# Antibody swaps around a tryptophan loop of Cystatin-11

A tryptophan sits in a loop of mouse Cystatin-11, flanked by proline and valine, with a glutamate-rich helix nearby. This patch is the site for the antibody Fv variants compared here. All structures and binding effects below are inferred by computation, and none is an experimental observation.

Target sequence: KTFIRIEEVSALESSVKETLEYVTDEYNKKSEDLYNFRILRILKIMKQVTGHLEYHITVEMQRTTCLKTETSLCDIQKGELHKKIQCYFSVYAIPWVEVFKILKKNCTDIS

Starting Fv: VH: QITLKESGPTLVKPTQTLTLTCTFSGFSLAKRGMHMSWIRQPPGKALEWLALIWSDGFEENNPSLKSRLTVTKDTSKNQVVLTMTNMDPVDTATYYCARESYQDKQFYWGQGTLVTVSS VL: DIQMTQSPSSLSTSVGDRVTITCRASQGIENILAWYQQKPGKAPKLLIYEATSLQSGVASRFSGSGSGTDFTFTISSLQPEDVATYFCQQLYSYPATFGQGTKLEIK

Binder residues are marked HC (heavy chain) or LC (light chain), and unmarked residues belong to the target. Numbering is sequential along each chain. Each mutant is compared with the parent sequence, meaning the best design up to that point.

## The light-chain loops and their heavy-chain neighbours

The first mutant has threonine in place of LC Gln27 and methionine in place of LC Ile32, both in CDR-L1. The starting Fv cannot be placed reliably on the target, so its contacts are unknown. Computed binding goes down. The mutant's placement is also uncertain, leaving no structural explanation.

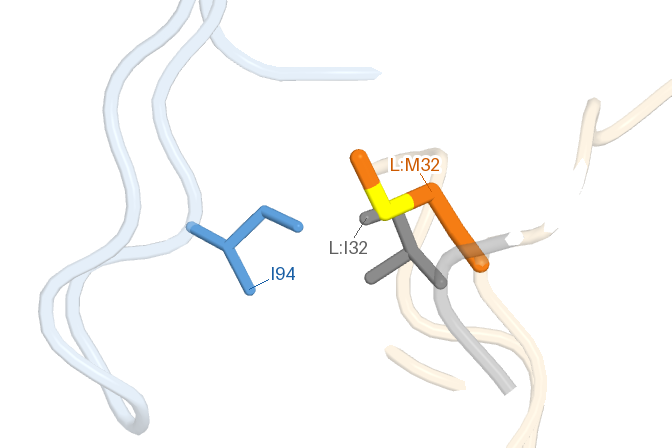
Methionine in place of LC Ile32 near target Ile94, with the old binder overlaid on the new pose, the old side chain gray, the new one orange and the target blue. Dashes in these pictures mark polar contacts in a single prediction; the text follows the consensus of the predictions, so the two can differ.

Next come tryptophan in place of HC His35 in CDR-H1 and leucine in place of LC Tyr94 in CDR-L3, again with no known contacts beforehand. Computed binding stays about level, and the complex remains too uncertain to interpret.

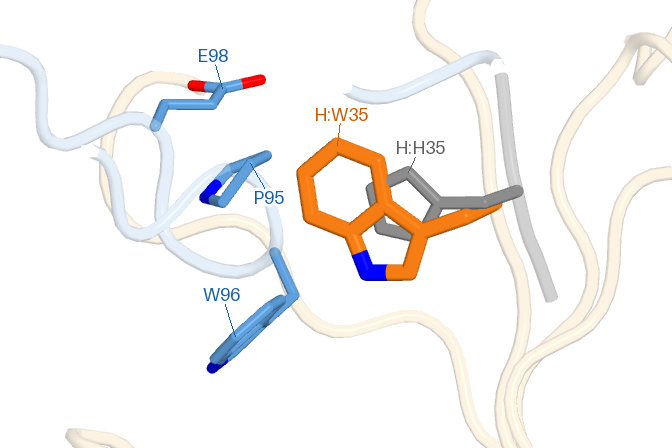
Tryptophan in place of HC His35, with target Pro95, Trp96 and Glu98.

The third mutant carries only leucine in place of LC Tyr94. Computed binding goes up sharply, and this becomes the parent sequence. The Fv now has a well-defined position, with the leucine against Trp96. The smaller hydrophobic side chain probably fits beside the indole ring where tyrosine could not. By comparison, HC Trp35 appears to cancel this benefit in the previous mutant.

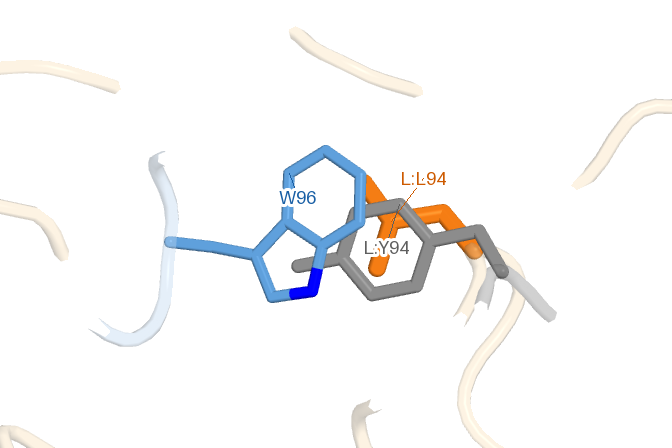
Leucine in place of LC Tyr94, with target Trp96.

Lysine in place of HC Gln103 in CDR-H3 comes together with isoleucine in place of LC Tyr92 in CDR-L3. The glutamine touches Glu98 and hydrogen-bonds to it through its own backbone, while the tyrosine rests against His52 and Ile94. Computed binding goes up, and both swaps are kept.

Both new residues retain those contacts. HC His35 gains a hydrogen bond to Glu98, while LC Gln27 loses one to the Gly51 backbone and LC Leu91 loses its packing against Trp96. The interface may be settling differently, but this mutant alone cannot credit either swap.

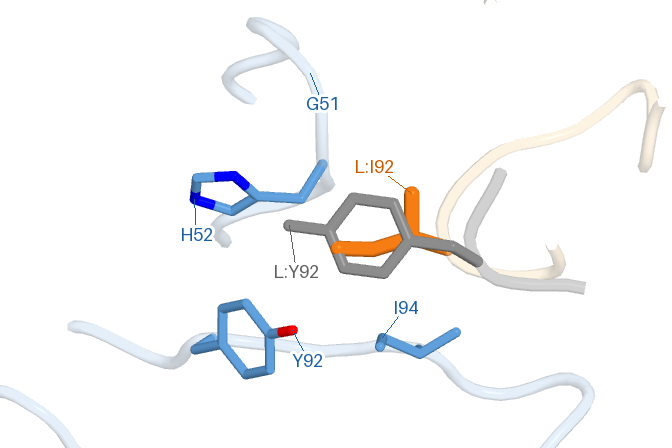
Isoleucine in place of LC Tyr92, with target Gly51, His52, Tyr92 and Ile94.

## The heavy chain at the helix and Glu98

In CDR-H2, glycine in place of HC Phe58 removes a ring that lies against Glu13 and Ser14. Computed binding goes up, so the glycine is carried forward. It only grazes Ser14, but HC Arg99 gains a salt bridge to Glu98, HC His35 packs against Glu98, and HC Leu52 meets Trp96. Hydrogen bonds are lost from HC Glu60 to Ser15 and from the backbones of HC Tyr102 and HC Lys103 to Glu98. Less bulk, or glycine's backbone freedom, may let the heavy chain seat better.

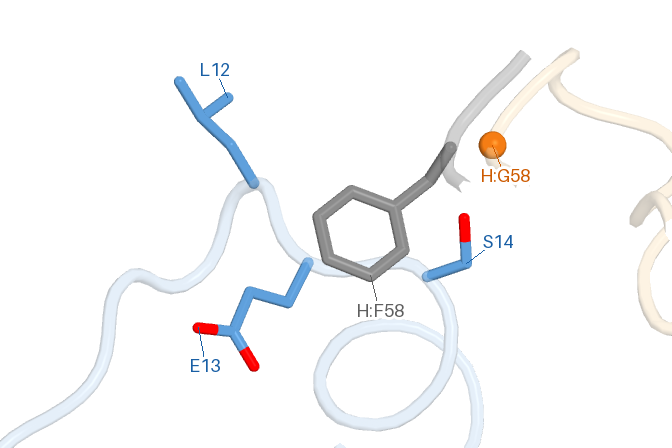
Glycine in place of HC Phe58, with target Leu12, Glu13 and Ser14.

Glutamine in place of HC Lys103 restores the starting residue where lysine leans on Glu98. There is little change in computed binding, and lysine stays. The glutamine just brushes Val97 and Glu98, and LC Glu30 gains packing with His52. This suggests that LC Ile92 mattered more in the earlier pair, although the background has since changed.

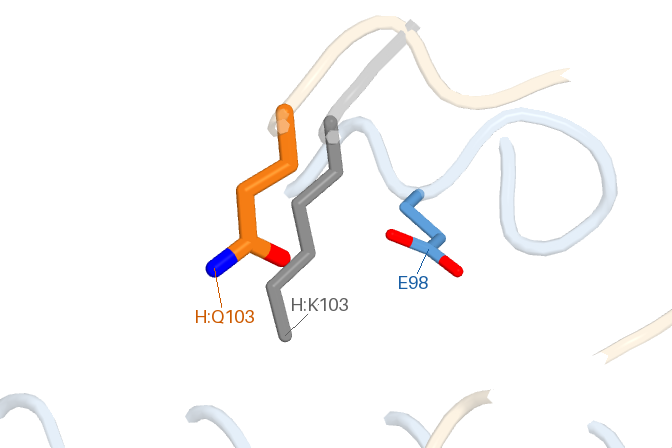
Glutamine in place of HC Lys103, with target Glu98.

Leucine in place of HC Arg99 changes the CDR-H3 residue that forms the salt bridge with Glu98. Here computed binding goes down. Leucine finds no lasting contact, and although HC Tyr102 now touches Glu98, HC Ser101 loses its hydrogen bond there. The packing of HC His35 with Glu98 and HC Leu52 with Trp96 also disappears. Arginine's charge pairing probably steadies this whole cluster.

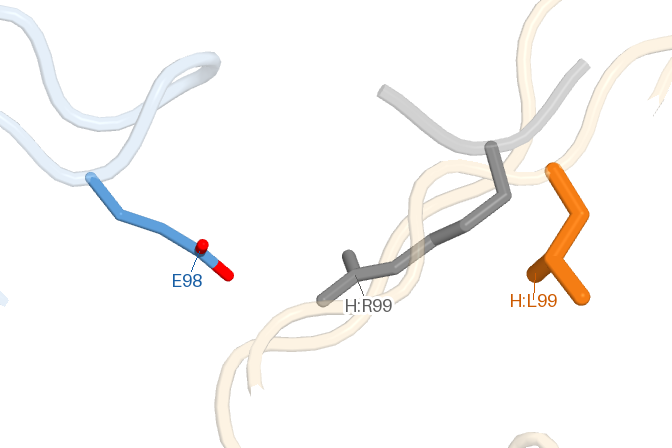
Leucine in place of HC Arg99, with target Glu98.

Back in CDR-H2, the swap is tyrosine in place of HC Asp56, which touches and hydrogen-bonds to Ser14 and forms a salt bridge with Lys17. Computed binding goes down. Tyrosine lies against both residues and hydrogen-bonds to the backbones of Ser14 and Ser15, and HC Glu60 also engages Ser14. However, the salt bridge is gone and HC Trp54 loses contact with Glu18. The new contacts apparently do not repay those losses.

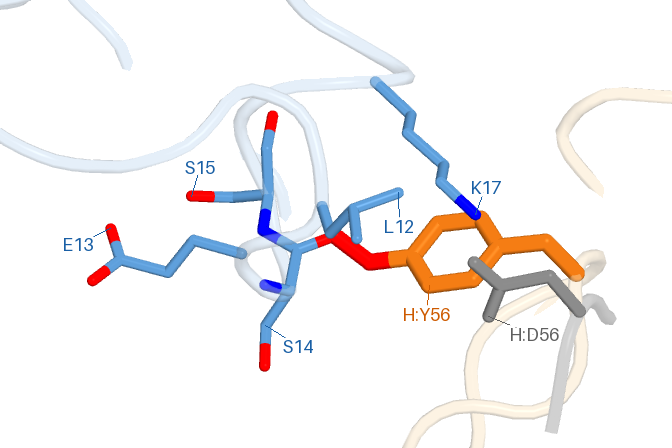
Tyrosine in place of HC Asp56, with target Leu12, Glu13, Ser14, Ser15 and Lys17.

## Around Val97 and His52

Histidine in place of HC Tyr102 alters a CDR-H3 residue that covers Val97 and Val99 and shares a backbone-to-backbone hydrogen bond with Val97. Computed binding holds steady, and the parent sequence stands. Histidine keeps all these contacts, while HC Asp56 adds packing with Lys17. The tyrosine hydroxyl seems dispensable.

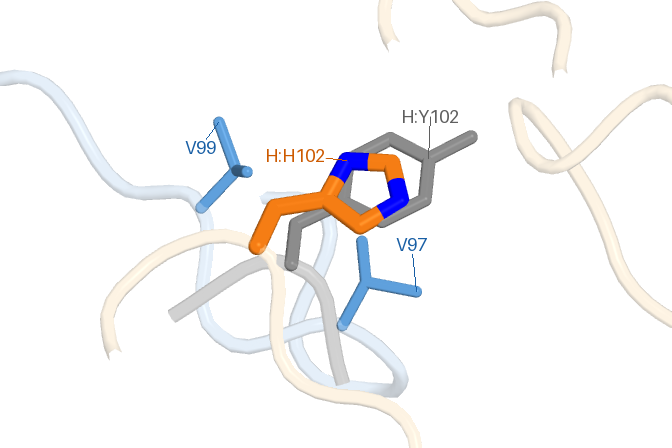
Histidine in place of HC Tyr102, with target Val97 and Val99.

The next mutant has methionine in place of LC Leu91, whose backbone hydrogen-bonds to Trp96 from CDR-L3. Computed binding is essentially unchanged, so leucine remains. Methionine preserves the bond and reaches Val97. A backbone interaction can plausibly be supplied by either residue.

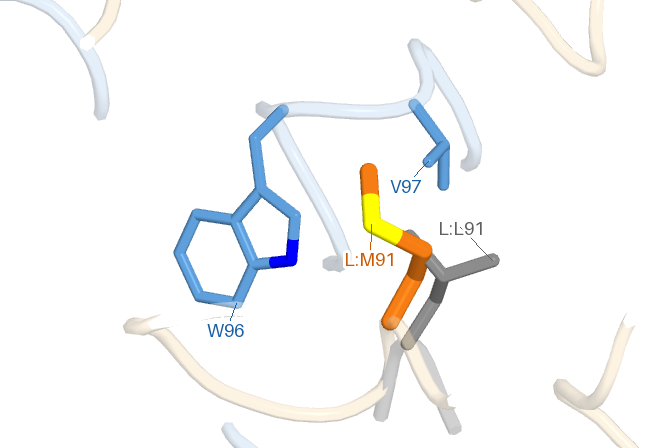
Methionine in place of LC Leu91, with target Trp96 and Val97.

In CDR-L1, phenylalanine goes in place of LC Glu30, which hydrogen-bonds to the target's His52 and Tyr92 and rests against the latter. Computed binding hardly moves, and the swap is dropped. The ring contacts His52 without either hydrogen bond, while packing appears between LC Ile92 and Ile94 and between HC Asp56 and Lys17. Added packing may offset the lost polar contacts.

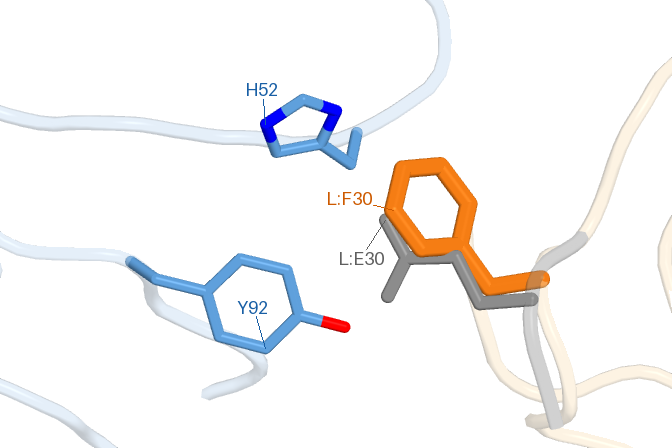
Phenylalanine in place of LC Glu30, with target His52 and Tyr92.

Leucine in place of HC Tyr102 revisits the ring lying over Val97 and Val99. Computed binding goes up, and leucine joins the parent sequence. It keeps both valine contacts and the backbone bond, and neighbouring HC Lys103 gains its own backbone-to-backbone hydrogen bond with Val97. A branched aliphatic side chain may nestle against the valines better than tyrosine or histidine, drawing the backbones together.

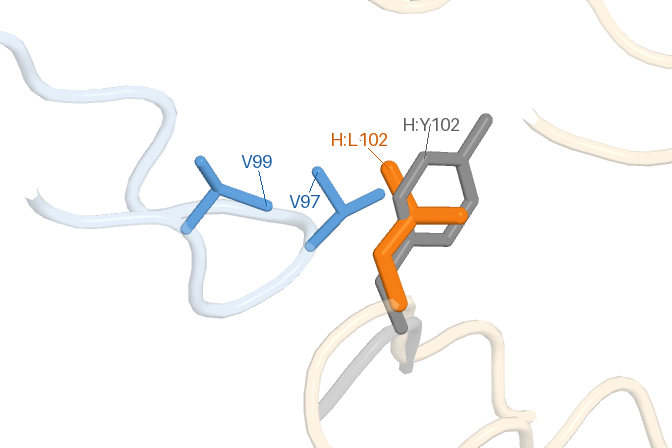
Leucine in place of HC Tyr102, with target Val97 and Val99.

## CDR-H1 between helix and loop

Asparagine in place of HC Gly33 adds a side chain where glycine only skims Glu18 and Glu98. Computed binding stays about the same, and glycine is retained. Asparagine makes glancing contact with those residues and Glu21, while HC His35 gains a hydrogen bond to Glu98 and LC Ile92 meets Ile94. There seems to be room here, but little for asparagine to grip.

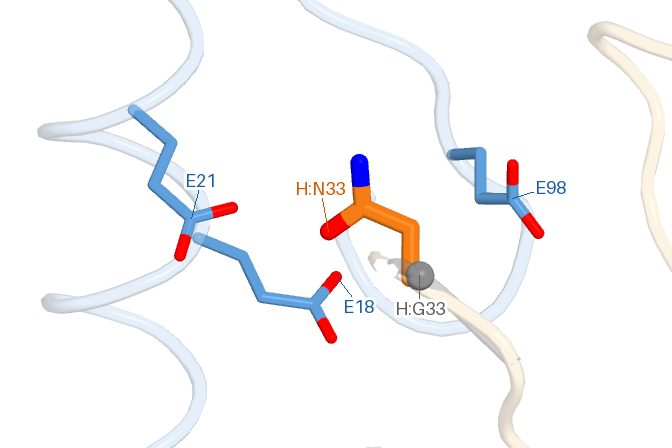
Asparagine in place of HC Gly33, with target Glu18, Glu21 and Glu98.

Asparagine in place of HC His35 changes a residue that hydrogen-bonds to the Trp96 backbone and touches Trp96 and Glu98. Computed binding shows no clear shift, so histidine stays. Asparagine keeps the Trp96 interactions but not the Glu98 contact. Hydrogen bonds form from the HC Gly33 backbone to Glu18 and from LC Gln27 to Thr2. Meanwhile HC Ser55 loses its bond to Glu18, and packing is lost between HC Arg32 and Glu21 and between HC Trp54 and Trp96. A modest polar side chain seems sufficient here, whereas tryptophan is probably too large.

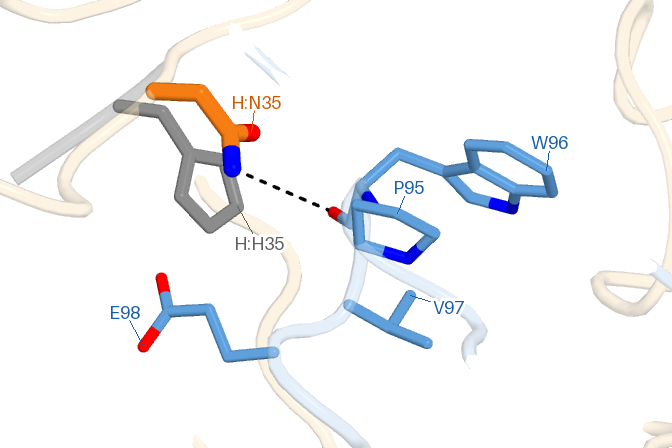
Asparagine in place of HC His35, with target Pro95, Trp96, Val97 and Glu98.

## The whole interface

The best design is the HC Leu102 mutant, which also carries HC Gly58, HC Lys103, LC Ile92 and LC Leu94. Its computed binding is far above that of the start, and its interface is confidently predicted.

Final Fv: VH: QITLKESGPTLVKPTQTLTLTCTFSGFSLAKRGMHMSWIRQPPGKALEWLALIWSDGGEENNPSLKSRLTVTKDTSKNQVVLTMTNMDPVDTATYYCARESLKDKQFYWGQGTLVTVSS VL: DIQMTQSPSSLSTSVGDRVTITCRASQGIENILAWYQQKPGKAPKLLIYEATSLQSGVASRFSGSGSGTDFTFTISSLQPEDVATYFCQQLISLPATFGQGTKLEIK

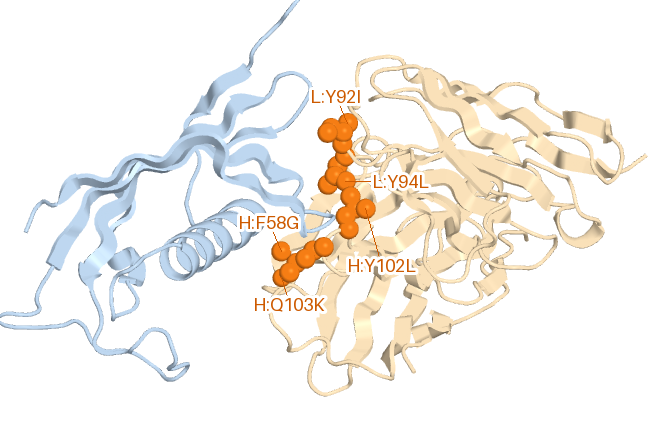
The final complex, with the target pale blue, the binder pale orange and side chains that differ from the start as orange spheres.

The predictions favor aliphatic side chains around the tryptophan loop: leucine at LC 94 against Trp96, leucine at HC 102 against Val97 and Val99, and, less certainly, isoleucine at LC 92 beside His52. They also favor histidine or asparagine at HC 35 to bond with the Trp96 backbone, and a CDR-H3 backbone that pairs with Val97.

Around this core, they favor complementary charges, with HC Arg99 facing Glu98 and HC Asp56 facing Lys17. HC Arg32 likewise pairs with Glu21 and Asp25 in the model, though no swap tests it. They argue against trading away the salt bridges at HC 56 and HC 99, and against bulky aromatics at LC 94, HC 58 and probably HC 35.